The target was an IPExxxVDY family protein from Flavobacteriaceae bacterium.

Target sequence: MSQIVSLNVPKHIISHSETDDFGEIIAIHCSLEPFDLAFKINSLLGIRLIRSNHDISFKKSEERYMAYSFEPDLNGPLIYLYSNSFIKSHVIKDSGLLFDHQTTEMFLIPELKQADFIIKYVDEKKTVDSFIKSLSLLKEIYSCYRVKKTKIKSKQNLIL

Starting nanobody, numbered sequentially along the chain: QVQLQESGGGLVQPGGSLRLSCAASGSGFRVDEAGWYRQTPGNQRELVATIESDGTTNYADSLKGRFTISRENAENTVYLQMNSLKPEDTAIYYCKYLVTDDDGHLGAYWGQGTQVTVSS

All structures and binding outcomes reported here were computed, and none was measured.

## Variant 1: p.Leu98Phe

Relative to the starting design, p.Leu98Phe made the nanobody a better predicted binder. Leu98, in CDR3, had made no stable contact, whereas Phe98 lay against Lys133 and Ser136 of a target helix. The larger ring probably reached surface that leucine could not, outweighing the lost side-chain contact between binder Trp110 and target Tyr142. This variant became the template.

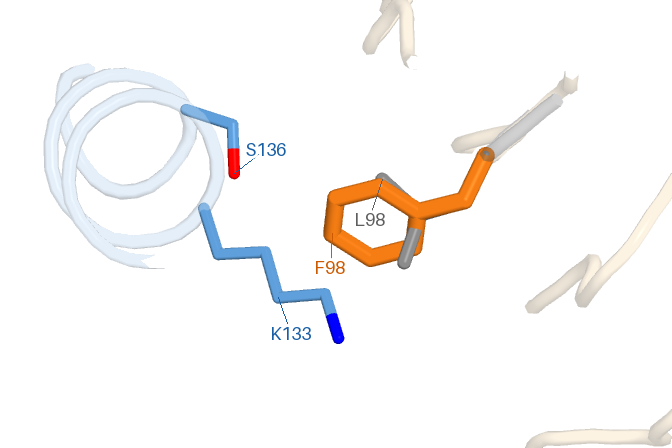
Binder mutation p.Leu98Phe, with the old side chain in gray, the new one in orange and target Lys133 and Ser136 in blue. Throughout, dashed lines are the polar contacts of just the one model drawn; the description keeps to bonds found in a majority of the models.

## Variant 2: p.Ala108Leu

Mutation p.Ala108Leu appeared highly detrimental to predicted binding. Ala108, in CDR3, had formed a backbone hydrogen bond with Cys144 of a target strand. The variant could not be reliably placed on the target, possibly because leucine was too bulky for such closely paired backbones. Alanine was retained.

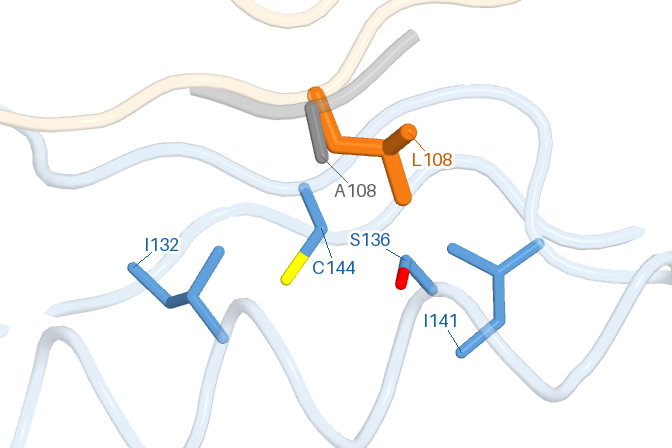
Binder mutation p.Ala108Leu with target Ile132, Ser136, Ile141 and Cys144.

## Variant 3: p.Gly107Glu

Tested in silico, p.Gly107Glu looked like a major downgrade. Gly107, in CDR3, had only grazed target Cys144 and Tyr145, and no dependable binding mode emerged with glutamate. Lying between binder residues whose backbones bonded to the target strand, this position may have needed glycine's small size or conformational freedom. The template was unchanged.

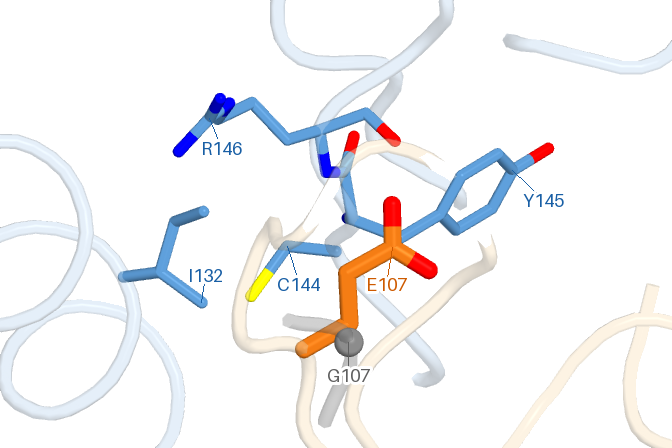
Binder mutation p.Gly107Glu, overlaid on the template's pose, with target Ile132, Cys144, Tyr145 and Arg146.

## Variant 4: p.His105Tyr

Mutation p.His105Tyr left the modelled hold on the target much tighter than the template's. His105, in CDR3, had hydrogen-bonded to target Arg146 and rested against Arg146 and Lys148. Tyr105 gave up the hydrogen bond but covered Val147 as well. A broad aromatic face suits the long aliphatic portions of arginine and lysine, and this coverage apparently mattered more than the bond. The variant became the template.

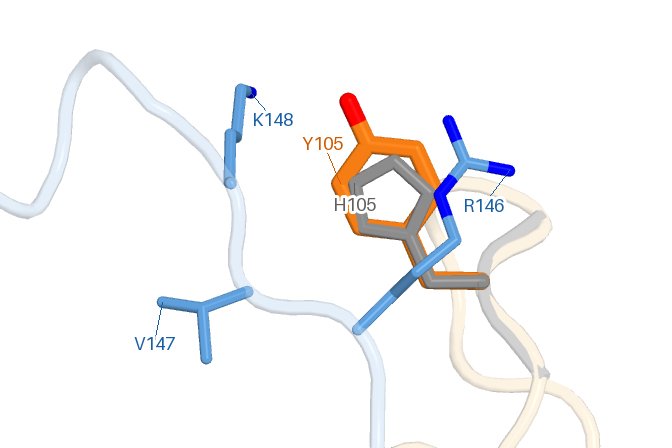
Binder mutation p.His105Tyr with target Arg146, Val147 and Lys148.

## Variant 5: p.Ala108Gly

According to the model, p.Ala108Gly probably impaired target recognition severely. The backbone hydrogen bond to target Cys144 persisted, and binder Trp110 gained contact with target Leu137, so the contacts did not explain the decline. Alanine's methyl group may have filled a small space or steadied the backbone. The mutation was discarded.

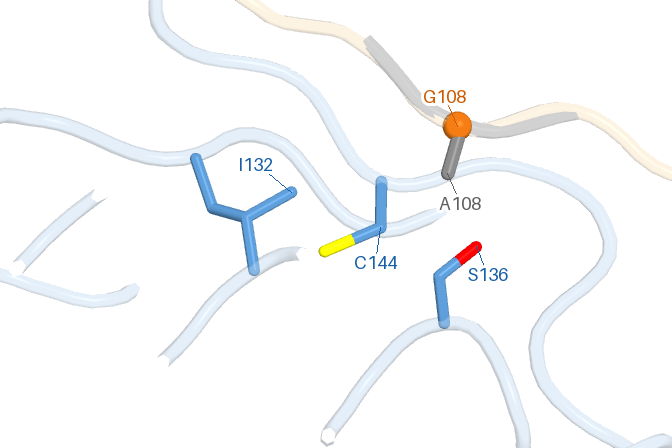
Binder mutation p.Ala108Gly with target Ile132, Ser136 and Cys144.

## Variant 6: p.Ala108Gln

Compared with the template, p.Ala108Gln gave a far poorer predicted binder. Gln108 kept the backbone bond to target Cys144 and added contact with Ser136 and Cys144, but binder Lys96 lost its hydrogen bond to the Ser136 backbone. Together with the leucine and glycine results, this suggested a site with room for a methyl group and little more. Ala108 was kept.

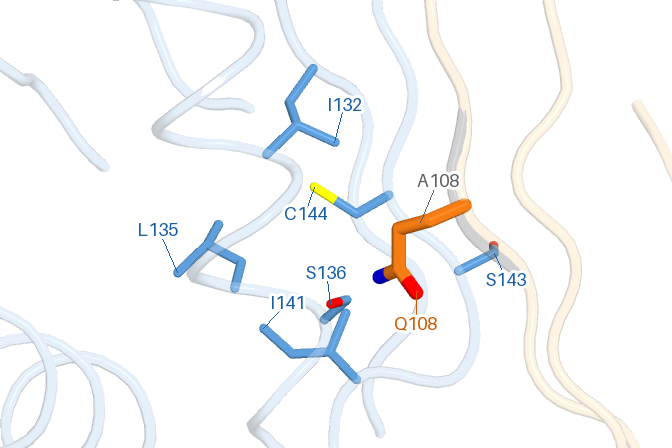
Binder mutation p.Ala108Gln with nearby target residues, including Ile132, Ser136 and Cys144.

## Variant 7: p.Phe98Gly

Mutation p.Phe98Gly appeared very harmful to computed binding. Removing the ring abolished its contacts with target Lys133 and Ser136. Binder Asp103 also lost its salt bridge to target Lys148, and framework Arg45 parted from target Lys139. New interactions of binder Asp101 with target Arg146, and of binder Tyr105 with target Asp129, did not compensate. These scattered changes suggested that Phe98 helped to seat the whole loop, and it was retained.

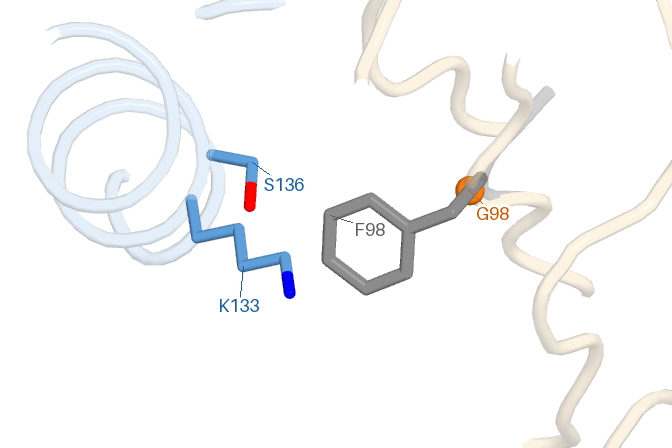
Binder mutation p.Phe98Gly with target Lys133 and Ser136.

## Variant 8: p.Phe98Val + p.Asp103Arg

In silico, p.Phe98Val + p.Asp103Arg looked like a substantial step down. Val98 only just reached target Lys133. Arg103, in CDR3, still touched target Lys148 but replaced the salt bridge with neighbouring positive charges, and binder Lys96 lost its bond to the target Ser136 backbone. Either mutation could have been responsible, and neither was carried forward.

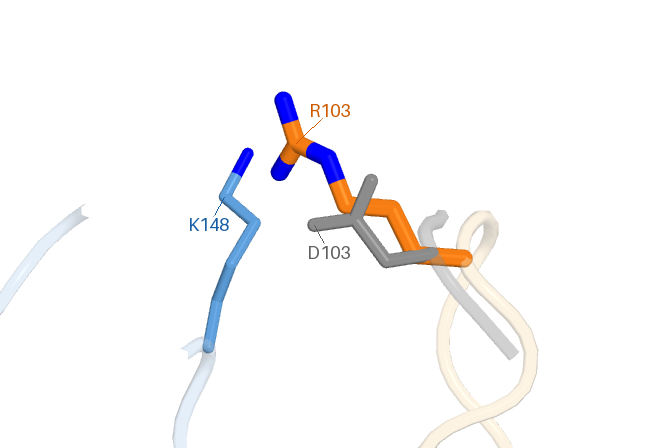
Binder mutation p.Asp103Arg with target Lys148.

## Variant 9: p.Val99Thr + p.Tyr109Trp

The pair p.Val99Thr + p.Tyr109Trp tightened the predicted grip relative to the template. Both positions lay in CDR3. Neither valine nor threonine at 99 made stable contact with the target, while Trp109 lay against target Ser143 and Tyr145, as tyrosine had. The larger indole may have covered the strand more fully, but the contact partners were unchanged and neither mutation was tested alone. Both entered the template.

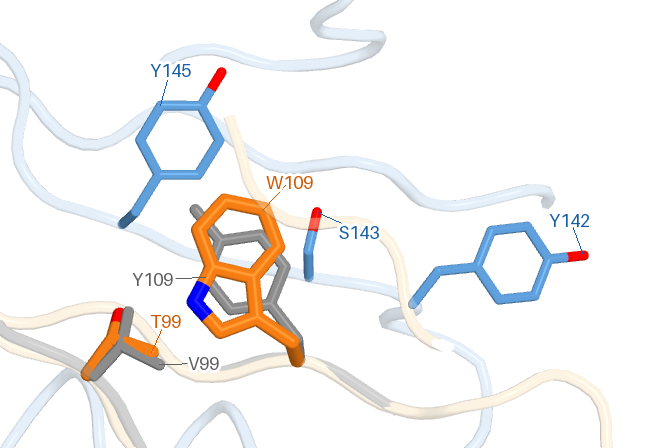
Binder mutations p.Val99Thr + p.Tyr109Trp with target Tyr142, Ser143 and Tyr145.

## Variant 10: p.Phe98Ile + p.Gly107Phe

By prediction, p.Phe98Ile + p.Gly107Phe probably weakened recognition greatly. No reliable complex was obtained. The variant removed the ring that had rested on target Lys133 and put bulk where glycine had skimmed target Cys144 and Tyr145. The two effects could not be separated, and the template stood.

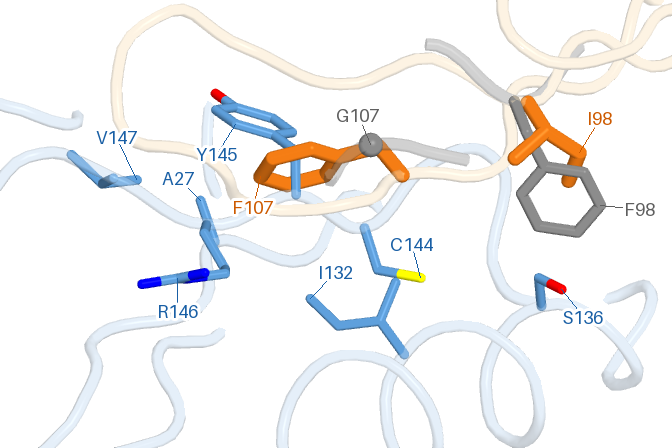
Binder mutations p.Phe98Ile + p.Gly107Phe, overlaid on the template's pose, with target residues including Ile132, Ser136, Cys144 and Tyr145.

## Variant 11: p.Phe98Lys

Relative to the template, p.Phe98Lys made the nanobody a much poorer binder in the model, and its placement became uncertain. Lysine exchanged a flat ring for a flexible, positively charged chain beside target Lys133, so lost packing and repulsion may both have contributed. Phe98 remained.

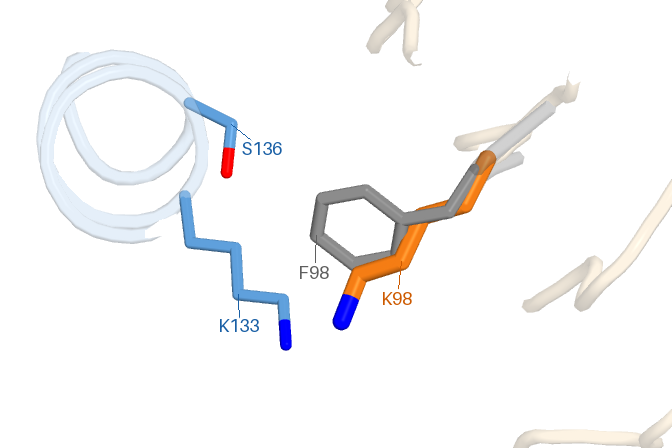
Binder mutation p.Phe98Lys with target Lys133 and Ser136.

## Variant 12: p.Leu106Glu

Mutation p.Leu106Glu appeared strongly unfavorable for predicted binding. Leu106, in CDR3, had nestled against Asp129, Ile132 and Lys133 of the target helix. Glu106 kept the backbone hydrogen bond to target Arg146 and gained a salt bridge with it, but lost contact with Ile132 and Lys133 and sat close to the like-charged Asp129. The ion pair apparently could not replace hydrophobic packing, and leucine was retained.

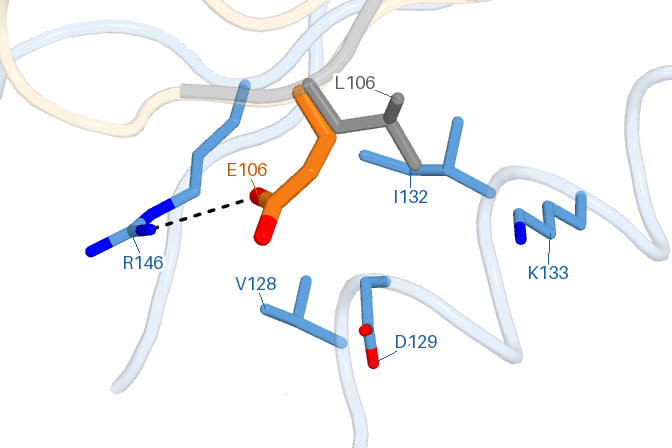
Binder mutation p.Leu106Glu with target Val128, Asp129, Ile132, Lys133 and Arg146.

## Variant 13: p.Phe98Asn + p.Tyr105Thr

Evaluated computationally, p.Phe98Asn + p.Tyr105Thr looked like a severe downgrade, with no trustworthy docking arrangement. Small polar side chains replaced the rings that had covered target Lys133 and the stretch from Arg146 to Lys148. Lost aromatic surface was a plausible cause, although each position's share was unknown. Neither mutation was adopted.

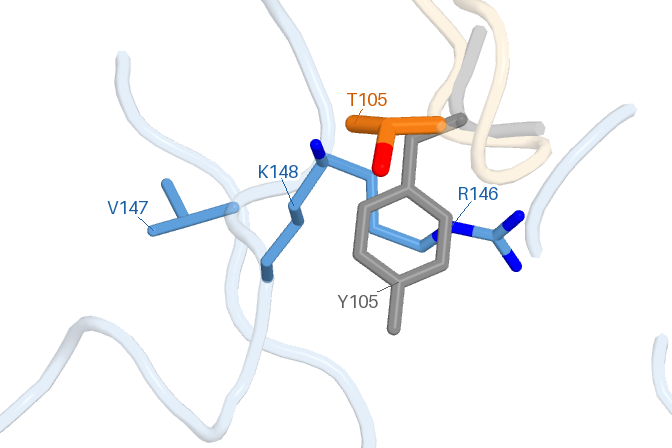
Binder mutation p.Tyr105Thr with target Arg146, Val147 and Lys148.

## Variant 14: p.Asp103Arg + p.Tyr105His

The combination p.Asp103Arg + p.Tyr105His left the expected hold far looser than the template's, and the binding mode was unresolved. It removed the acidic partner of target Lys148 and reversed the mutation of variant 4. That reversal alone could have accounted for a decline, so the cost of Arg103 remained uncertain. The template was kept.

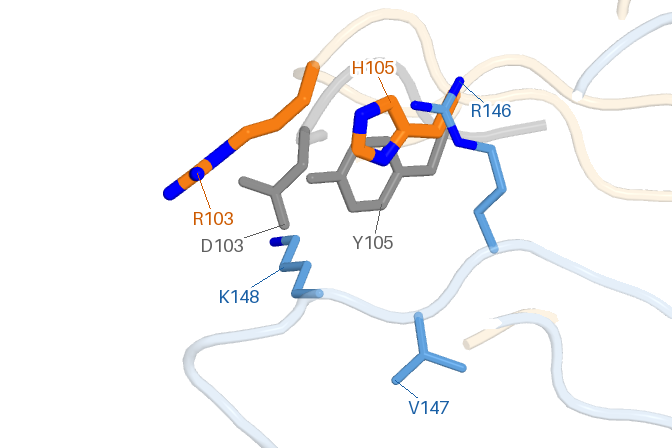
Binder mutations p.Asp103Arg + p.Tyr105His with target Arg146, Val147 and Lys148.

## Variant 15: p.Gly107Thr

According to the model, p.Gly107Thr probably impaired recognition markedly. As with glutamate, no credible placement was found. Even a modest, uncharged side chain was thus poorly tolerated beside target Cys144 and Tyr145, pointing to space or backbone geometry as the likely constraint. Gly107 was retained.

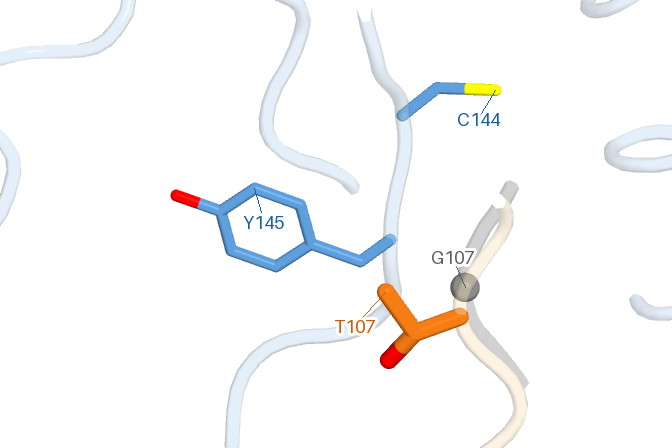
Binder mutation p.Gly107Thr with target Cys144 and Tyr145.

## Final design and target preferences

The best design was variant 9, carrying p.Leu98Phe + p.Val99Thr + p.His105Tyr + p.Tyr109Trp. It was predicted to bind far better than the starting nanobody, with a confidently modelled interface.

Final sequence: QVQLQESGGGLVQPGGSLRLSCAASGSGFRVDEAGWYRQTPGNQRELVATIESDGTTNYADSLKGRFTISRENAENTVYLQMNSLKPEDTAIYYCKYFTTDDDGYLGAWWGQGTQVTVSS

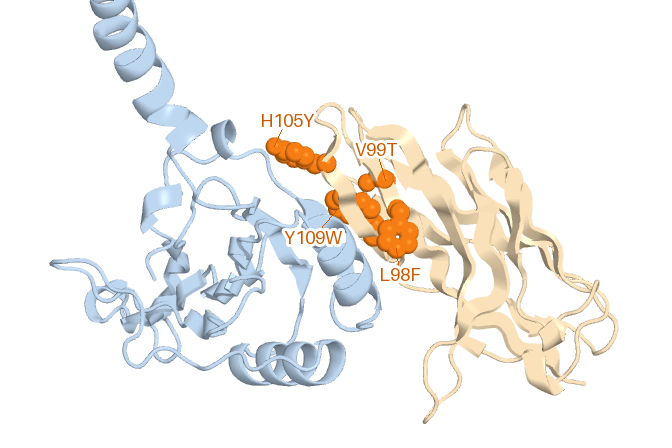
The final complex, with the target in pale blue, the binder in pale orange and side chains differing from the start as orange spheres.

The predictions favored a CDR3 that paired with the target strand while covering the adjacent helix. Binder Leu106, Ala108 and Trp110 made backbone hydrogen bonds to target Arg146, Cys144 and Tyr142, respectively. Binder Lys96 bonded to target Ser136, and framework Gln1 and Arg45 met target Tyr145 and Lys139, although these binder residues and Trp110 were never varied.

The preferred side chains were phenylalanine at 98 against target Lys133, tyrosine at 105 across target Arg146 to Lys148, and hydrophobic leucine at 106 against target Ile132 and its neighbours. Tryptophan at 109 and aspartate at 103, opposite target Lys148, were supported only by combined mutations. The predictions argued against any side chain at 107, anything larger or smaller than alanine at 108, loss of the rings at 98 and 105, and charges placed beside like charges on the target.